# Reading the interface between a nanobody and Cas2

The target is the bacterial CRISPR-associated endoribonuclease Cas2: MDVFVVVTYDIADRARRAEVSSELENYGMRVQRSVFECYLDPDQIDALKESLFAMIDDSADNVRFYFLCRKDRARVSIEGVKLIYRDEDYFMI

The starting binder is a 125-residue nanobody: QVQLVESGGGSVQAGGSLRLSCAASGQTLSRLTVGWFRQAPGKEREGVAALDGKFKRTYYADSVKGRFTVSLDNAKNTVYLQMNSLKPEDTALYYCAAARAAILGALRPESYDYWGQGTQVTVSA

Here is the predicted structure of the unmutated complex.
């Protein structure tokens, strides 16, 4: 069963940022400079997180995964990612 | 909202041990990323250890690997930082922090949404 996942990242190092961006293109669609929308099953989520973990610096970089249900997906499409950040619950899988 | 309360700080001589506790209310810590951070006077806040319940992964700064252990007690909704073989360089105000999203880069302070008030750890030479 696929989950709608929004992945955002904040990576200052140019090389690591390019590597992370390239990997995310294998999983989903870039929707903003540092934001991807993905439809992933649990095995793909695990693979993606392990791949990105190997690429980043734990103390300097940030990658966030927002796991969204169908209801929240509709709101993201209409209102954008910013509204999701305000006061709504985000589910971790 | 998550509220975090640290405890267990104190003074100890070099080579000693302390266990810090971070008790949470408002949300279950096993579904969050929880991190321990420290700040010595005149220095920036730095990541020490973190635990991610979703990815089932622990993180440690190189300076504490093998000496510190982070763990979670689900029943008490409390994360612990066991600090062994303490050095004067470990002297700092220690903070507990939590993030609502699944994150990578768990030792980066800017990735965290909620913070405790801190507990002082002082290690005498």
């Amino acid at each position: 069963m696929d989950v709608f996942v929004v992945v955002t990242y904040d990576i200052a190092d140019r090389a690591r940022r390019a590597e992370v961006s390239s990997e995310l293109e294998n999983y989903g669609m870039r929707v903003q400079r540092s934001v991807f929308e993905c439809y992933l099953d649990p095995d793909q989520i695990d693979a993606l997180k392990e791949s990105l973990f190997a690429m980043i610096d734990d103390s300097a970089d940030n990658v966030r995964f927002y796991f969204l249900c169908r209801k929240d997906r509709a709101r993201v499409s209409i209102e954008g990612v910013k509204l999701i950040y305000r006061d709504e619950d985000y589910f971790m899988i | 909202q998550v509220q975090l309360v640290e405890s267990g700080g104190g003074s100890v001589q070099a080579g000693g041990s302390l266990r810090l506790s971070c008790a949470a209310s408002g949300q279950t810590l096993s579904r969050l990323t929880v991190g321990w951070f420290r700040q010595a006077p005149g220095k920036e806040r730095e990541g020490v250890a973190a635990l991610d319940g979703k990815f089932k992964r622990t993180y440690y700064a190189d300076s504490v690997k093998g000496r510190f252990t982070v763990s979670l007690d689900n029943a008490k909704n409390t994360v612990y930082l066991q600090m062994n073989s303490l050095k004067p360089e470990d002297t700092a105000l220690y903070y507990c922090a939590a993030a609502r999203a699944a994150i990578l880069g768990a030792l980066r302070p800017e990735s965290y949404d909620y913070w405790g008030q801190g507990t002082q750890v002082t290690v005498s030479a």

The site spans a target helix carrying K49, E50 and F53, an acidic loop around D58, and strand residues including D10 and N62 through F67. The nanobody meets it with its CDR2 and CDR3 loops. Numbering is sequential along each chain and follows no antibody scheme.

All structures and outcomes here are computed, not measured. Each design is built on the current lead, the best so far, and compared with it.

## CDR3 and the acidic loop

Binder G105 grazes target I56, D58 and D61. How would binding shift with G105L?

Prediction: It would probably weaken sharply. No reliable pose emerges. Glycine fits tight spaces and allows unusual backbone angles, so leucine may crowd the target loop or distort CDR3.

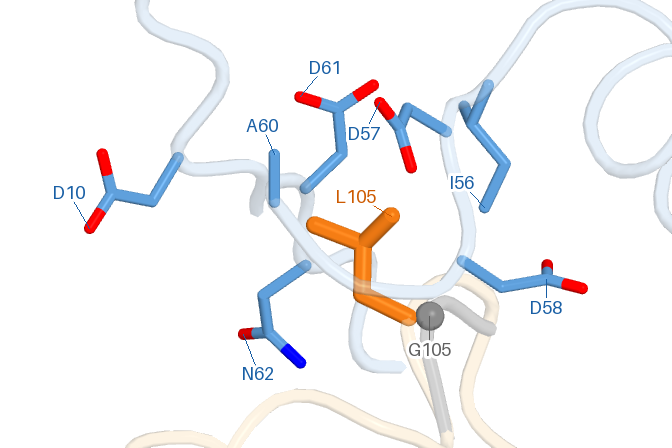
G105L laid onto the lead's pose near target I56, D58 and D61, with the old side chain gray, the new one orange and target residues blue. Here and below, any dashes link polar atoms that lie close in one sampled model; only those that persist from model to model count as bonds in the text.

Next door, binder A106 brushes target D58. Would the A106S variant bind less well than the current lead?

Prediction: No, it would bind better, and it becomes the lead. S106 makes no lasting target contact. Binder L104 gains target K49, while binder Y59 and L107 lose their contacts with D58. A small polar residue may suit these acidic surroundings, but the contacts do not explain the gain.

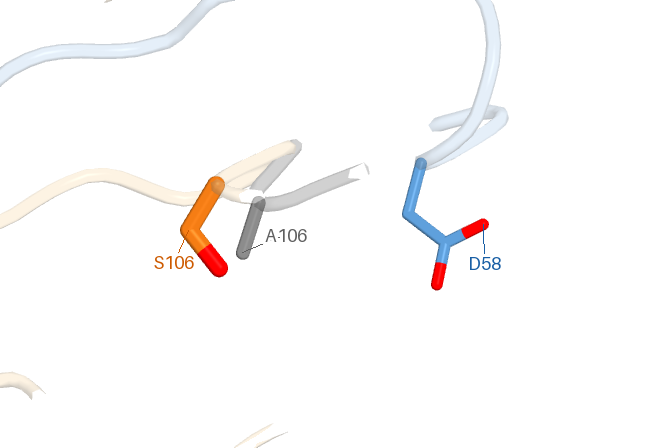
A106S beside target D58.

Binder L104 rests against target K49, L52, F53, V63 and F65 and shares a backbone hydrogen bond with V63, while G105 still skims the loop. Suppose L104N and G105F go in together. What happens to binding?

Prediction: Binding drops steeply, and the binder cannot be placed with confidence. Asparagine is a polar guest in a greasy patch, and phenylalanine again adds bulk at 105. Either could be responsible.

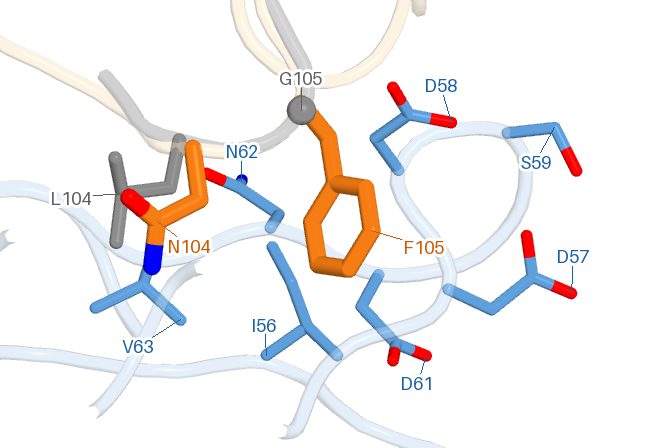
L104N and G105F laid onto the lead's pose near target I56, D58, D61 and V63.

## CDR2 and the helix

Binder F55 lies against target K49 and F67. Should we expect F55W to leave binding intact, or change it?

Prediction: Change it, for the worse. W55 keeps K49 but trades F67 for F65. Binder L104 loses K49, although binder L107 and R108 gain contacts with target D58 and D10. The larger ring may fit less neatly between helix and strand.

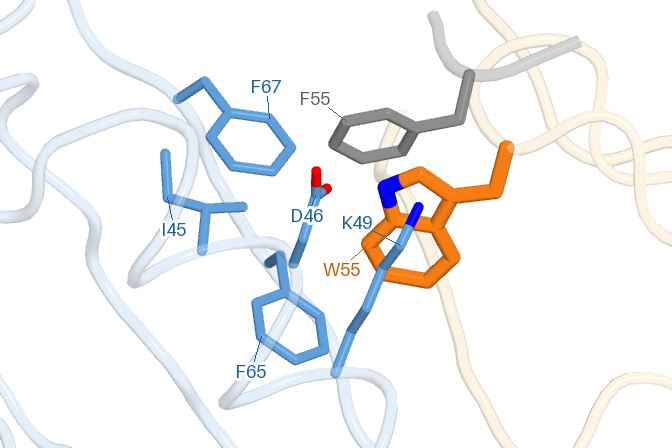
F55W among target I45, K49, F65 and F67.

Binder Y59 only grazes target F53. Is binding impaired by Y59N?

Prediction: Yes, severely, and the pose becomes uncertain. So light a contact hardly explains this. The tyrosine ring may shelter the edge of the hydrophobic patch or support the binder's own loops.

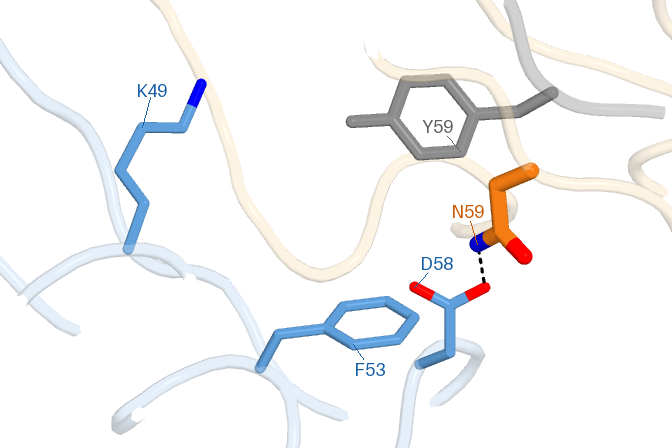
Y59N near target K49, F53 and D58.

## The flanks of CDR3, and CDR1

Binder S111 has a backbone hydrogen bond to target R64, and binder D113 forms a salt bridge with the same arginine. How would binding shift with S111Y and D113E together?

Prediction: It would likely weaken a great deal, with no dependable pose. Glutamate keeps the charge but reaches farther, and tyrosine is much larger than serine. Either might upset the fit around R64.

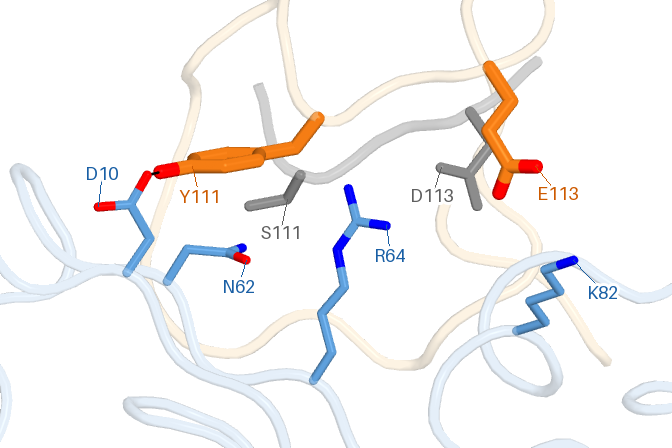
S111Y and D113E near target D10, N62 and R64.

Binder E110 has no lasting contact with the target. Would the E110M variant bind less well than the current lead?

Prediction: Yes, far less well, and no convincing pose forms. Target contacts offer no explanation, though the glutamate might help hold CDR3 in shape.

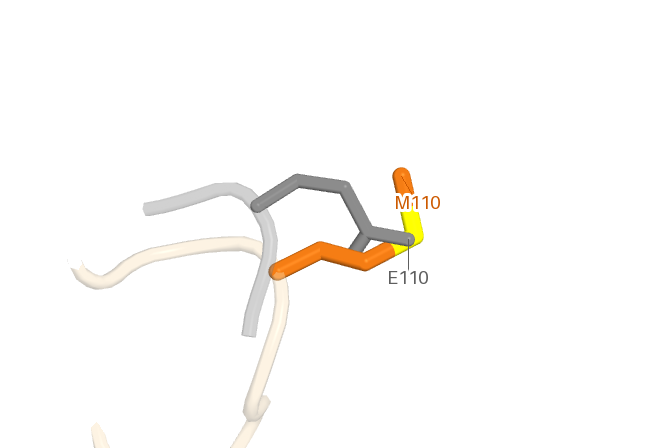
E110M, with no target residue close enough to be drawn.

Binder L29 in CDR1 makes no stable target contact, and binder R100 in CDR3 brushes target Y66, E88, D89 and F91. Suppose we introduce L29Q and R100L. What happens to binding?

Prediction: Binding increases, and both changes join A106S in the lead. Neither new residue holds a target contact, and binder L104 loses target K49. The benefit may lie in the loops' own shape, but it cannot be assigned to either change.

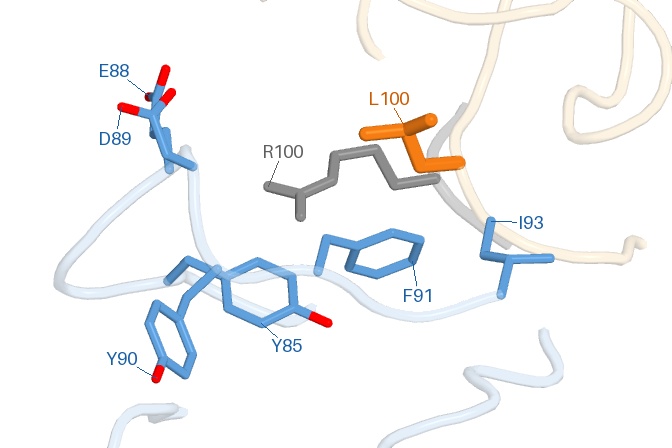
R100L near target Y85, E88, D89 and F91.

## The hydrophobic patch and the loop beside it

In this lead, binder F55 touches target K49, F65 and F67. Should we expect F55V to leave binding intact, or change it?

Prediction: Change it, much for the worse. No trustworthy pose remains. Valine is hydrophobic too, but is probably too short to span these three residues.

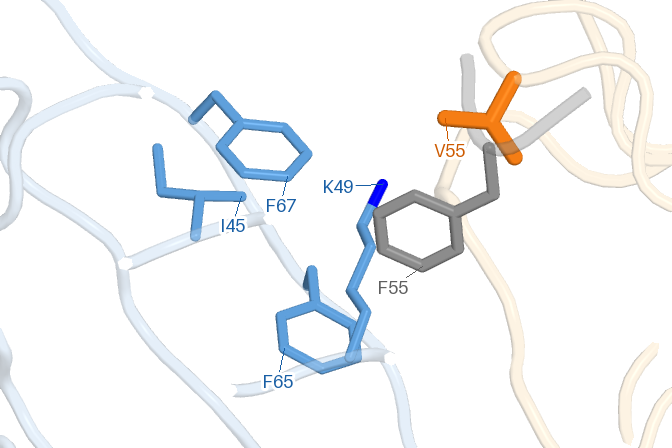
F55V among target I45, K49, F65 and F67.

Binder L104 nestles against target L52, F53, V63 and F65, with its backbone bonded to V63. Is binding impaired by L104F?

Prediction: Yes, it is impaired. F104 keeps those contacts, adds target K49 and I56, and makes a backbone hydrogen bond to N62. Elsewhere some packing is gained, but binder R108 loses target A60. Touching more residues need not mean fitting better, and the rigid ring may strain a space that suits leucine.

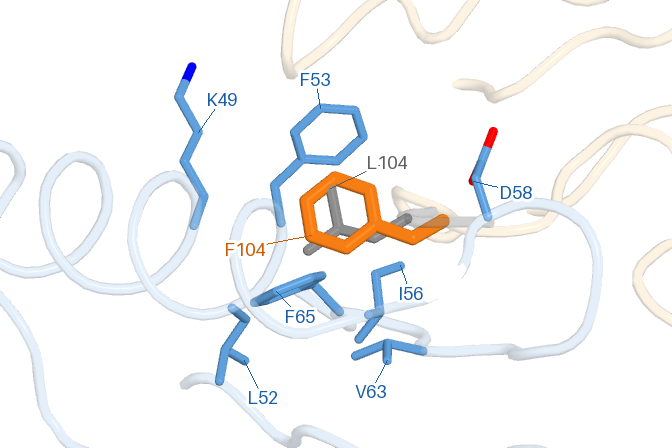
L104F among target K49, L52, F53, I56, V63 and F65.

Binder R108 lies along target S59, A60 and D61 and hydrogen-bonds to the A60 backbone. How would binding shift with R108V?

Prediction: It would probably fall sharply, leaving no reliable pose. Valine lacks arginine's reach, side-chain hydrogen bonds and positive charge, all of which plausibly matter beside target D10 and the acidic loop.

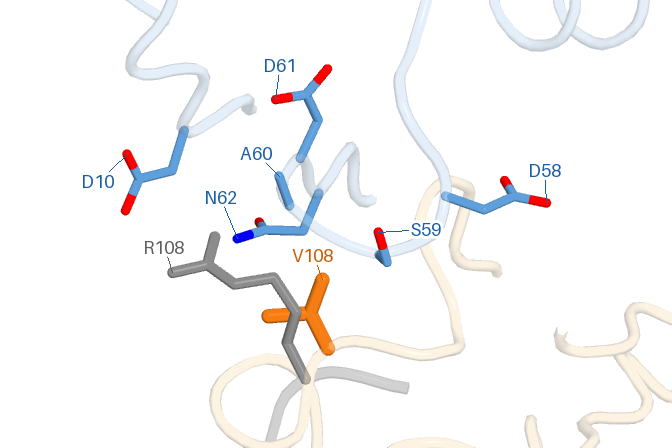
R108V near target D10, S59, A60 and D61.

## Around the strand and the helix

Binder R31 in CDR1 holds no stable target contact. Would the R31M variant bind less well than the current lead?

Prediction: No, it would bind far better, and R31M is carried forward. M31 makes no lasting contact either, but binder L32 now meets target F67, L104 regains K49, and S106 forms a backbone hydrogen bond with D58. Some contacts with target A60, V63 and R64 go. Methionine may act indirectly, settling CDR1 so that its neighbor reaches the strand.

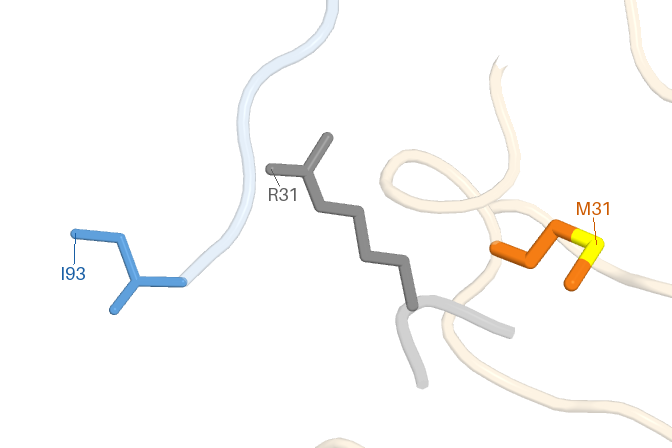
R31M near target I93.

Binder F55 still spans target K49, F65 and F67. Suppose it is replaced through F55S. What happens to binding?

Prediction: Binding decreases greatly. S55 loses hold of the target and the pose shifts, with binder K54 leaving target F67 and binder R57 leaving F53. Taken with the tryptophan and valine results, this suggests the spot needs a hydrophobic side chain of about phenylalanine's size.

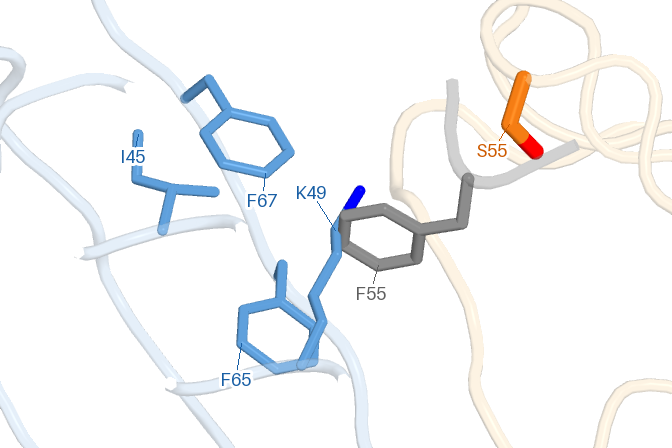
F55S among target I45, K49, F65 and F67.

Binder M31 has no persistent target partner. Should we expect M31N to leave binding intact, or change it?

Prediction: Change it, greatly for the worse. N31 has no partner either. The contacts that binder L32, L104 and S106 gained with methionine vanish, while others with target V63 and R64 return. Simply removing arginine's charge therefore seems insufficient, and methionine's long, nonpolar side chain may be what helps.

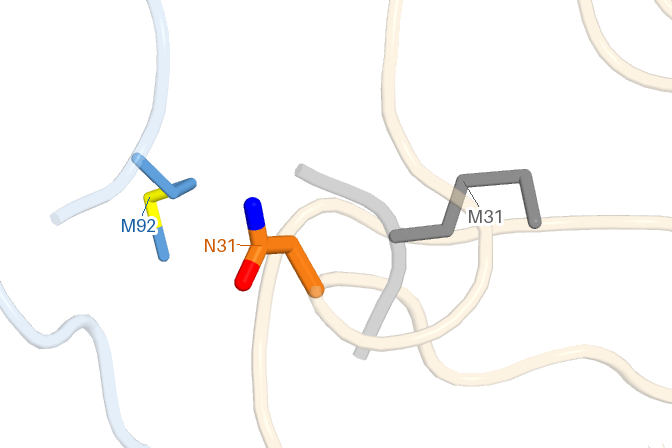
M31N near target M92.

Binder K54 leans on target F67. Is binding impaired by K54V?

Prediction: Yes, badly. V54 keeps F67 and adds target I93, but binder F55 loses F67, L104 loses K49, and S106 loses its bond to D58. Regained contacts with target V63 and R64 do not appear to compensate. A branched side chain here may nudge CDR2 out of position.

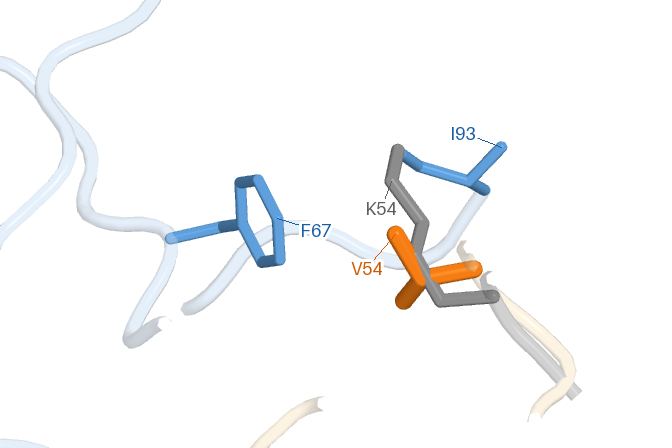
K54V near target F67 and I93.

Binder Q27 has no stable target contact, while binder A101 sits against target R64 and Y66. How would binding shift with Q27R and A101F together?

Prediction: It would likely weaken drastically, with no credible pose. A ring may not fit where alanine meets the strand, although the added charge at 27 cannot be ruled out.

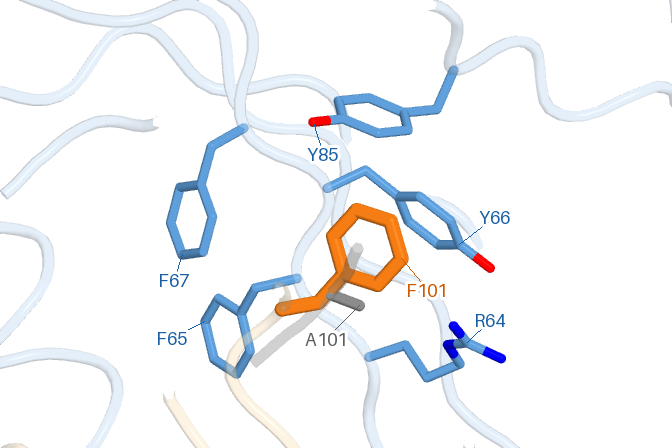
A101F near target R64, F65, Y66 and F67.

Binder R57 forms a salt bridge with target E50 and rests on F53, but also lies near the like charge of K49. Would the R57Y variant bind less well than the current lead?

Prediction: Yes, much less well. Y57 lies against K49 and F53 but gives up the salt bridge. Binder Y59 gains some packing, while S106 loses hydrogen bonds to target D61 and N62 and R108 loses packing on D10. Pairing with E50 seems worth more than relieving the repulsion from K49.

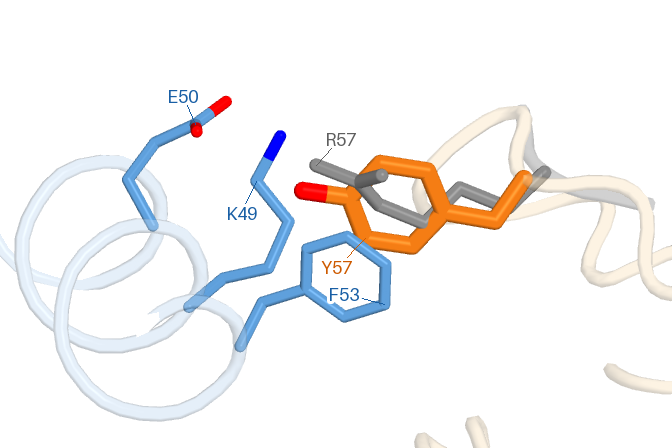
R57Y beside target K49, E50 and F53.

## The whole interface

The best design carries L29Q, R31M, R100L and A106S. It is predicted to bind far better than the start, with a confidently modelled interface.

Its sequence is: QVQLVESGGGSVQAGGSLRLSCAASGQTQSMLTVGWFRQAPGKEREGVAALDGKFKRTYYADSVKGRFTVSLDNAKNTVYLQMNSLKPEDTALYYCAAALAAILGSLRPESYDYWGQGTQVTVSA

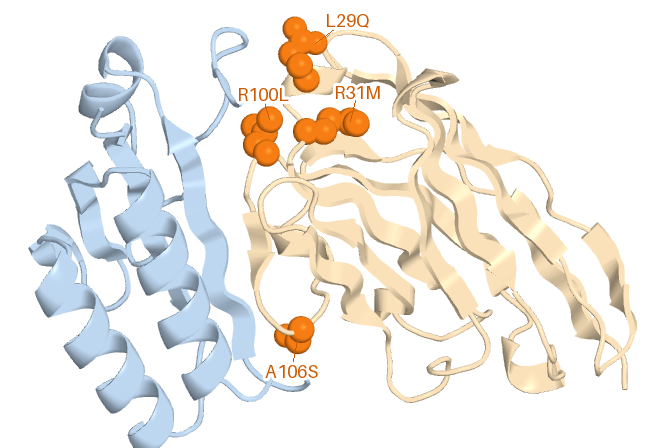
The final complex, with the target pale blue, the binder pale orange and the side chains that differ from the start as orange spheres.

## What Cas2 asks of a binder

The predictions favor a closely fitted hydrophobic center: binder F55 across target K49, F65 and F67, and binder L104 against K49, F53 and F65. Larger rings fare worse at both positions, as do smaller side chains at 55. Binder L32 and K54 add cover over target F67, and the backbones of binder A102 and L104 pair with the target strand at F65 and V63.

Around that center, they favor arginine at binder 57 to meet target E50 and at 108 to meet D10 and the A60 backbone. Serine suits binder 106, which in the final model hydrogen-bonds to target D58, D61 and N62. Glycine is favored at 105. Small residues also look safest at 101 and 111, though larger ones there were tried only alongside other changes.

Positions with little direct contact matter too: the predictions favor methionine at binder 31, tyrosine at 59 and glutamate at 110, with Q29 and L100 supported only as a pair. They argue against adding bulk where CDR3 hugs the target, giving up the charged partners at the rim, or assuming that a residue is free to change because it does not touch Cas2.